# Mutating a nanobody against an EAD1-containing protein

The target is an effector-associated domain EAD1-containing protein from Pseudomonadota.

Target sequence: MPPQDPWAALESALIEVYPFGPRDQEIWSRAGGDLSRLEFHSTGQAAWHSALRKLKQGGGGRSITFAALLKTALEDFSNHPILAAIQAP

Starting nanobody, numbered sequentially like the target: QVQLVESGGGLVQAGGSLRLACIASGRTDGIINNAWFRQAPGKEREFVAAIIWATGSTYYGESVKGRFTISRDNAKNTVYLQMNRLKPEDTAVYFCAALKLYTGGSGPRRSILFWGQGTQVTVSS

Predicted structure:
Amino acid sequence: MPPQDPWAALESALIEVYPFGPRDQEIWSRAGGDLSRLEFHSTGQAAWHSALRKLKQGGGGRSITFAALLKTALEDFSNHPILAAIQAP
Amino acid sequence: QVQLVESGGGLVQAGGSLRLACIASGRTDGIINNAWFRQAPGKEREFVAAIIWATGSTYYGESVKGRFTISRDNAKNTVYLQMNRLKPEDTAVYFCAALKLYTGGSGPRRSILFWGQGTQVTVSS
């Protein structure tokens, strides 16, 4: 079985609990991001894919990281089995 | 209220296979993922596997990756765990779980994790 990709796991979980994208529940901003750095997309799935690609490249705001986003999502959904199992790269 | 009932546990020799099933009933609207956990005597409950409803994406604990497969039959409200190449270290009570998302109300979005009663898996050397 191929190695598990934590970025893909995080993306799938975020689409699940924040279906309107990075603006949903102010998650991106609360995680230290800046919504003005993100491109508009008509679906939450596309918005999350684009936002996480930007984050992987070091963008999306001054303080946002994979770990900060994961931590913030876990504060909202502490019992989420996939979010709790993800190991930051 | 969500009820989860596991089945398929039992005694098996090392190297063998078992398939666990978990049937969900009750108010199952809003379930967004399913998971399996296990607990051996004297140890903390350990994450085994999870599957996301919307995407079919799966995630596995390191100790079972490559040996276990989680799957879902949406028509039957049933989640399966196929366990291959079983080891004595896999001996545990296996619990099925379902995460239900609540979007109503005036407060923040929330979720509740529902648990089954568990099924015993014993792997003999």

All structures are computer models, and the binding outcomes drawn from them are predicted rather than measured.

## Step 1: I32->T, N33->S, T58->A, I112->N

In the binder's CDR1, I32 rests against target E16, while N33 hydrogen-bonds to target E16 and H80 and touches P81. Binder T58 has no steady contact, and I112 grazes target N79. Together the mutations are predicted to weaken binding greatly, so the starting design remains the reference. No reliable pose emerges, and no single mutation can be blamed.

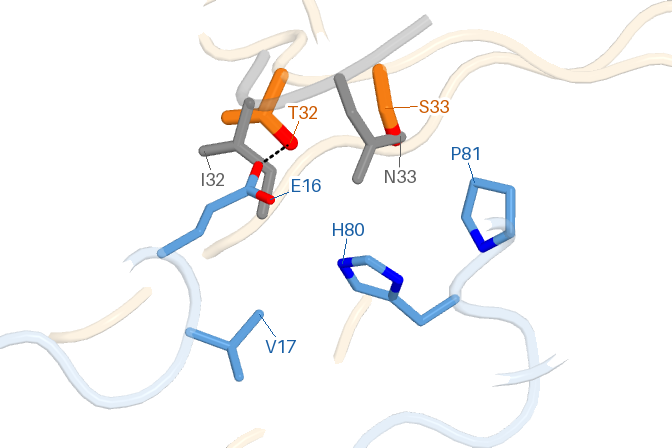
N33->S and I32->T near target E16, H80 and P81, with old side chains gray, new ones orange and target residues blue. Throughout, dashed lines are the polar contacts of just the one model drawn; the text goes by what most predictions agree on, which may be fewer bonds.

## Step 2: R109->Y, L113->Y

R109 in CDR3 forms a salt bridge with target D24, hydrogen-bonds to the V17 backbone and lies against Q25 and F77. Binder L113 touches target N79. The variant is far less likely to bind, by the model, and is dropped. Its placement is uncertain; lost charge at 109 or added bulk at 113 could be responsible.

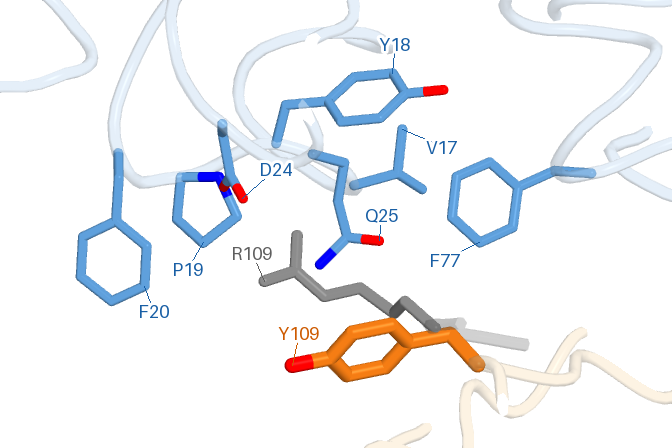
R109->Y overlaid on the reference pose near target V17, D24, Q25 and F77.

## Step 3: S111->L

S111 in CDR3 sits against target F77 and hydrogen-bonds to N79 through both backbone and side chain. Leucine is predicted to weaken binding sharply, and serine stays. The model finds no dependable pose, plausibly because leucine lacks the hydroxyl and needs more room.

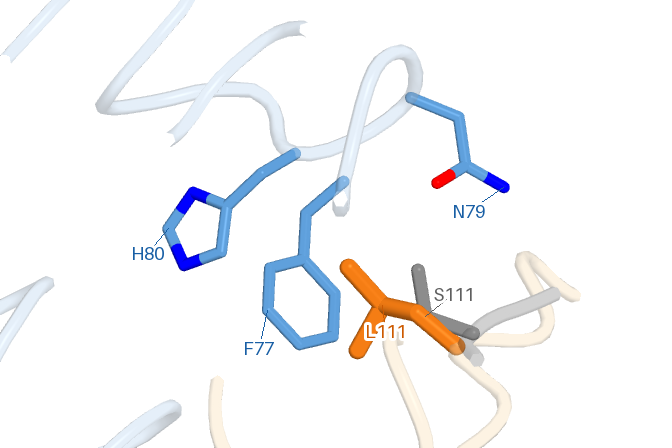
S111->L beside target F77, N79 and H80.

## Step 4: T58->A, P108->R

T58 in CDR2 makes no lasting contact, and P108 in CDR3 only brushes target Q25. This pair is more likely to bind, by the model, and becomes the reference. Binder A58 grazes target Q4, and R109 gains contact with target P19. The new R108 lies near the like charge of target R30, so the contacts do not readily explain the gain.

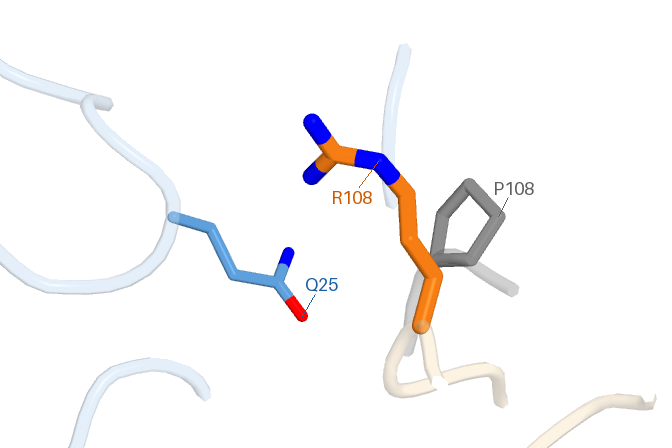
P108->R beside target Q25.

## Step 5: G30->N, I32->P, N33->S, N34->T

Of these CDR1 residues, I32 touches target E16, and N33 contacts E16, H80 and P81; G30 and N34 have no steady partner. The mutations are predicted to weaken binding greatly and are discarded. Binder P32 still touches target E16, while S33 keeps only a backbone hydrogen bond to it. Proline may distort the loop, but its effect is not isolated.

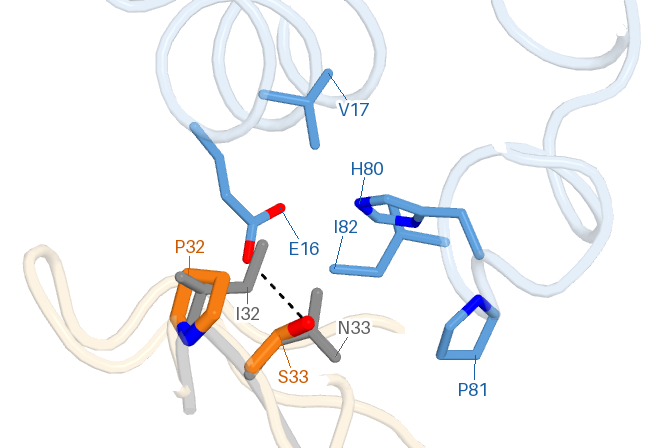
N33->S and I32->P near target E16, H80 and P81.

## Step 6: L113->W

L113 in CDR3 leans on N79 in a target loop. With tryptophan, the nanobody is much less likely to bind, by the model, so leucine is retained. No convincing pose forms. Like the tyrosine in step 2, the aromatic ring may be too large here.

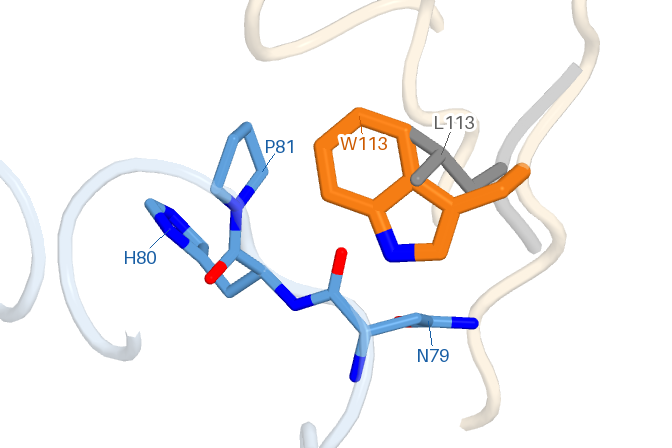
L113->W overlaid on the reference pose near target N79, H80 and P81.

## Step 7: S57->W, R109->S

S57 in CDR2 lightly touches target S12, while binder R109 bonds to target D24 and V17 and lies against P19, Q25 and F77. The prediction is for much weaker binding, and the reference stands. The pose is unresolved. Serine cannot supply arginine's charge or reach, although the bulky W57 could also contribute.

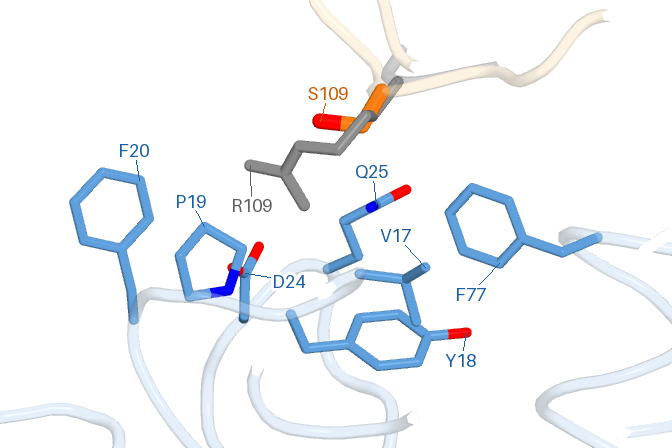
R109->S near target V17, P19, D24, Q25 and F77.

## Step 8: I32->T

I32 in CDR1 presents a hydrocarbon side chain to E16 on a target helix. Threonine is predicted to strengthen binding and enters the reference. It keeps the contact and adds a hydrogen bond to E16, suggesting that a hydroxyl suits the carboxylate better. Binder I52 gains target A13 and binder T55 gains target S12 and I15, while R109 loses target P19.

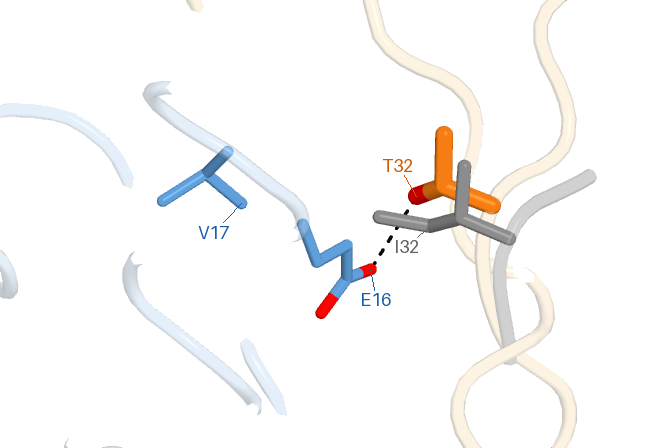
I32->T beside target E16 and V17.

## Step 9: T32->I, N33->S, A58->T, R110->G

Binder T32 and N33 hydrogen-bond to target E16, and N33 also to H80. Binder A58 skims target Q4, and R110 in CDR3 hydrogen-bonds to the target's E75 backbone. By the model, the variant is far less likely to bind, and it is set aside. It has no trustworthy pose. Undoing step 8 probably contributes, but the other effects cannot be separated.

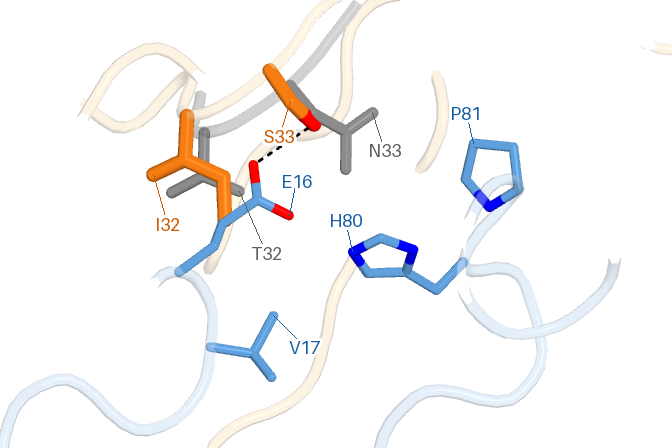
N33->S and T32->I near target E16, H80 and P81.

## Step 10: L101->D, R110->K

In CDR3, L101 lies against target V17 and F77, and R110 bonds to the E75 backbone. These mutations are predicted to weaken binding severely, and neither is kept. The model cannot place the variant with confidence. Burying aspartate against hydrophobic residues is a likely cost, and lysine may not reproduce arginine's bond.

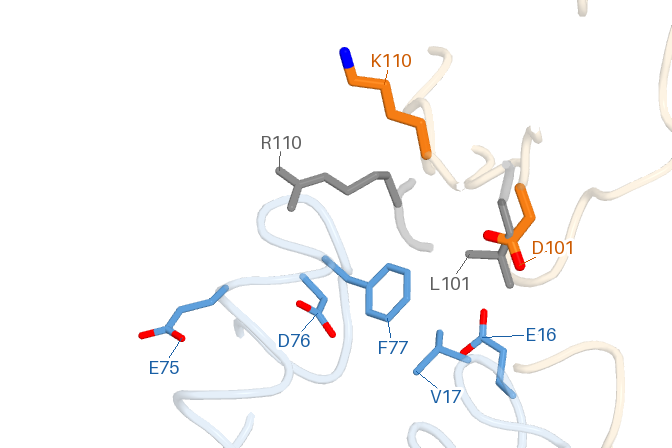
L101->D and R110->K overlaid on the reference pose near target V17, E75 and F77.

## Step 11: T32->I, R110->G

Binder T32 hydrogen-bonds to target E16, and binder R110 to the backbone of target E75. The double mutant is much less likely to bind, by the model, leaving the reference unchanged. Both bonds disappear: I32 merely rests on E16, and G110 grazes target F77. The CDR2 contacts gained in step 8 also vanish. Glycine may add to the cost by loosening CDR3.

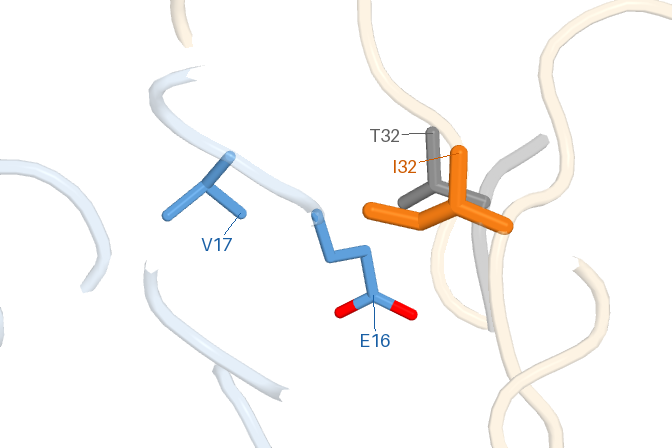
T32->I beside target E16 and V17.

## Step 12: N33->S

N33 in CDR1 hydrogen-bonds to target E16 and H80. Serine is predicted to leave binding about the same and is not adopted at this step. S33 bonds to E16 alone, and binder R108 picks up contact with target D76. The H80 bond therefore seems dispensable.

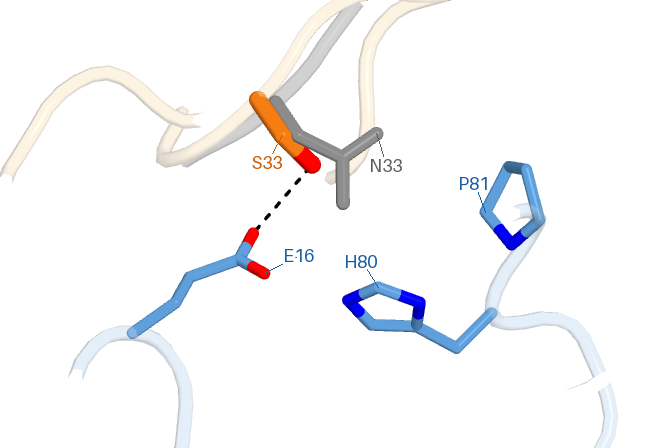
N33->S beside target E16, H80 and P81.

## Step 13: I31->V, N33->S, W53->F, A54->V

Binder N33 bonds to target E16 and H80, whereas I31 in CDR1 and W53 and A54 in CDR2 make no steady contact. The set is predicted to strengthen binding and becomes the reference. S33 bonds to target E16, V54 brushes target I15 and E16, and V31 and F53 still have no steady partner. Since serine alone was neutral, the gain probably involves the other mutations, perhaps through loop shape; the contacts explain little.

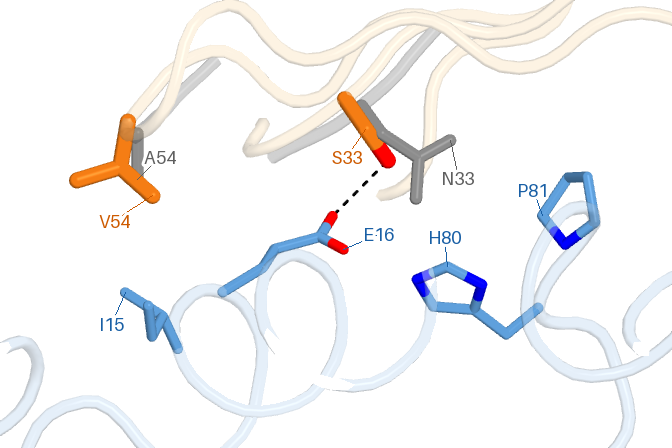
N33->S and A54->V near target I15, E16 and H80.

## Step 14: S57->P, Y59->F

In CDR2, S57 now hydrogen-bonds to target S12, and Y59 covers Q4, A9, I82 and A85. The variant is less likely to bind, by the model, and is not carried forward. P57 barely reaches target S12, and F59 shifts onto target A8, A9 and S12. Binder Y60 loses its backbone bond to target Q4, F47 loses P81, and R109 trades Q25 for P19. Removing either hydroxyl, or stiffening the backbone with proline, may unsettle this face.

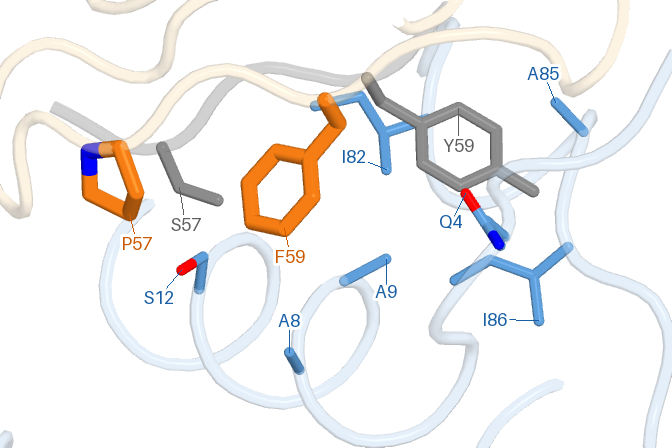
Y59->F and S57->P near target Q4, A9, S12, I82 and A85.

## Step 15: S33->Y, Y59->H

Binder S33 bonds to target E16, and binder Y59 spans target Q4, A9, I82 and A85. Predicted binding weakens greatly, so both original residues stay. No credible pose remains. Tyrosine may crowd position 33, and the smaller, more polar histidine may cover the largely hydrophobic patch poorly.

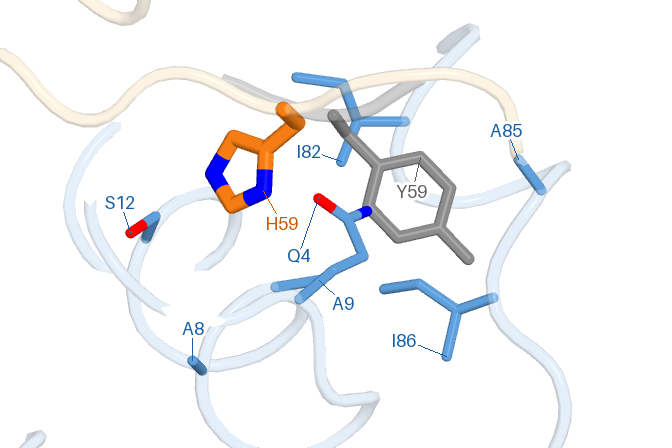
Y59->H near target Q4, A9, I82 and A85.

## Step 16: T32->S, S33->L, Y59->R, L113->G

Binder T32 and S33 bond to target E16, Y59 occupies the patch around target A9 and I82, and L113 touches target N79 and P81. The model rates this variant far less likely to bind, and it is dropped. With no settled pose and several regions altered, the cause cannot be assigned.

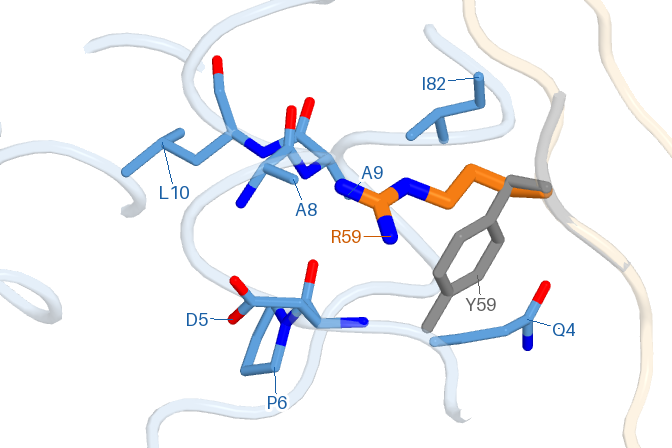
Y59->R overlaid on the reference pose near target Q4, A9 and I82.

## Step 17: S33->L, S57->G, S111->V, L113->V

Binder S33, S57 and S111 hydrogen-bond to target E16, S12 and N79, respectively, and L113 rests on N79 and P81. The mutations are predicted to weaken binding greatly, and the reference holds. Those bonds all disappear. L33 lies against target E16, P81 and I82, and V111 against F77, while G57 and V113 barely reach the target. Binder L99 gains target P81, but A35 loses it and L101 loses F77. Nonpolar contact apparently fails to replace the polar bonds.

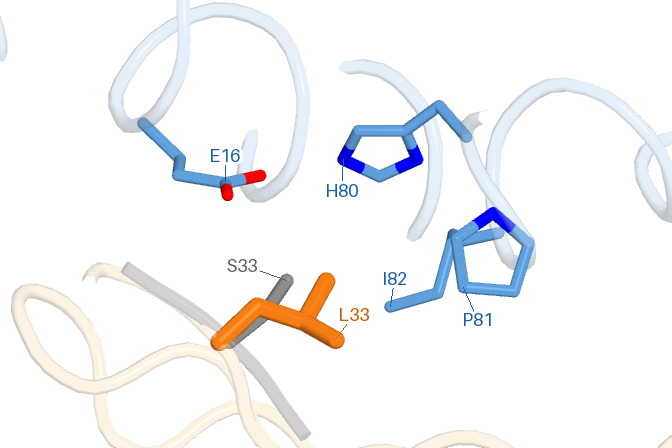
S33->L near target E16, H80, P81 and I82.

## The final design

The best design comes from step 13 and is far more likely to bind than the start, by the model, with a confidently predicted interface. It carries I31->V, I32->T, N33->S, W53->F, A54->V, T58->A and P108->R.

Final sequence: QVQLVESGGGLVQAGGSLRLACIASGRTDGVTSNAWFRQAPGKEREFVAAIIFVTGSAYYGESVKGRFTISRDNAKNTVYLQMNRLKPEDTAVYFCAALKLYTGGSGRRRSILFWGQGTQVTVSS

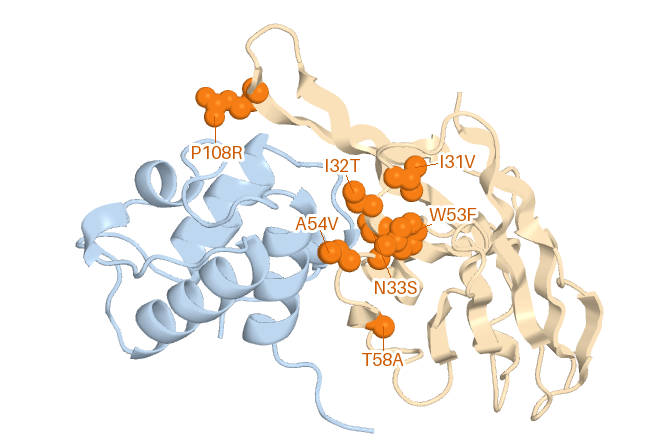
The final complex, with the target pale blue, the binder pale orange and side chains that differ from the start as orange spheres.

## What the target wants from a binder

The predictions favor small hydrogen-bonding side chains facing the target's E16 and S12: threonine at binder position 32, serine or asparagine at 33, and T55 and S57. Only at 32 is a gain traced to a single mutation.

In CDR3, they favor R109 for target D24 and the V17 backbone, S111 for target N79, and leucines at 101 and 113 against target V17, F77, N79 and P81. R110 also seems worth keeping, though neither it nor R109 was changed alone.

Hydrophobic contact completes the modelled interface. Binder A35, F37, F47, A50 and I52, none of them varied, cover target P81, I82 and A85, with tyrosine preferred at 59.

The predictions argue most directly against leucine at 111 and tryptophan at 113. Evidence from combined mutations also discourages bulk at 33, proline at 32 or 57, and charge at 59 or 101.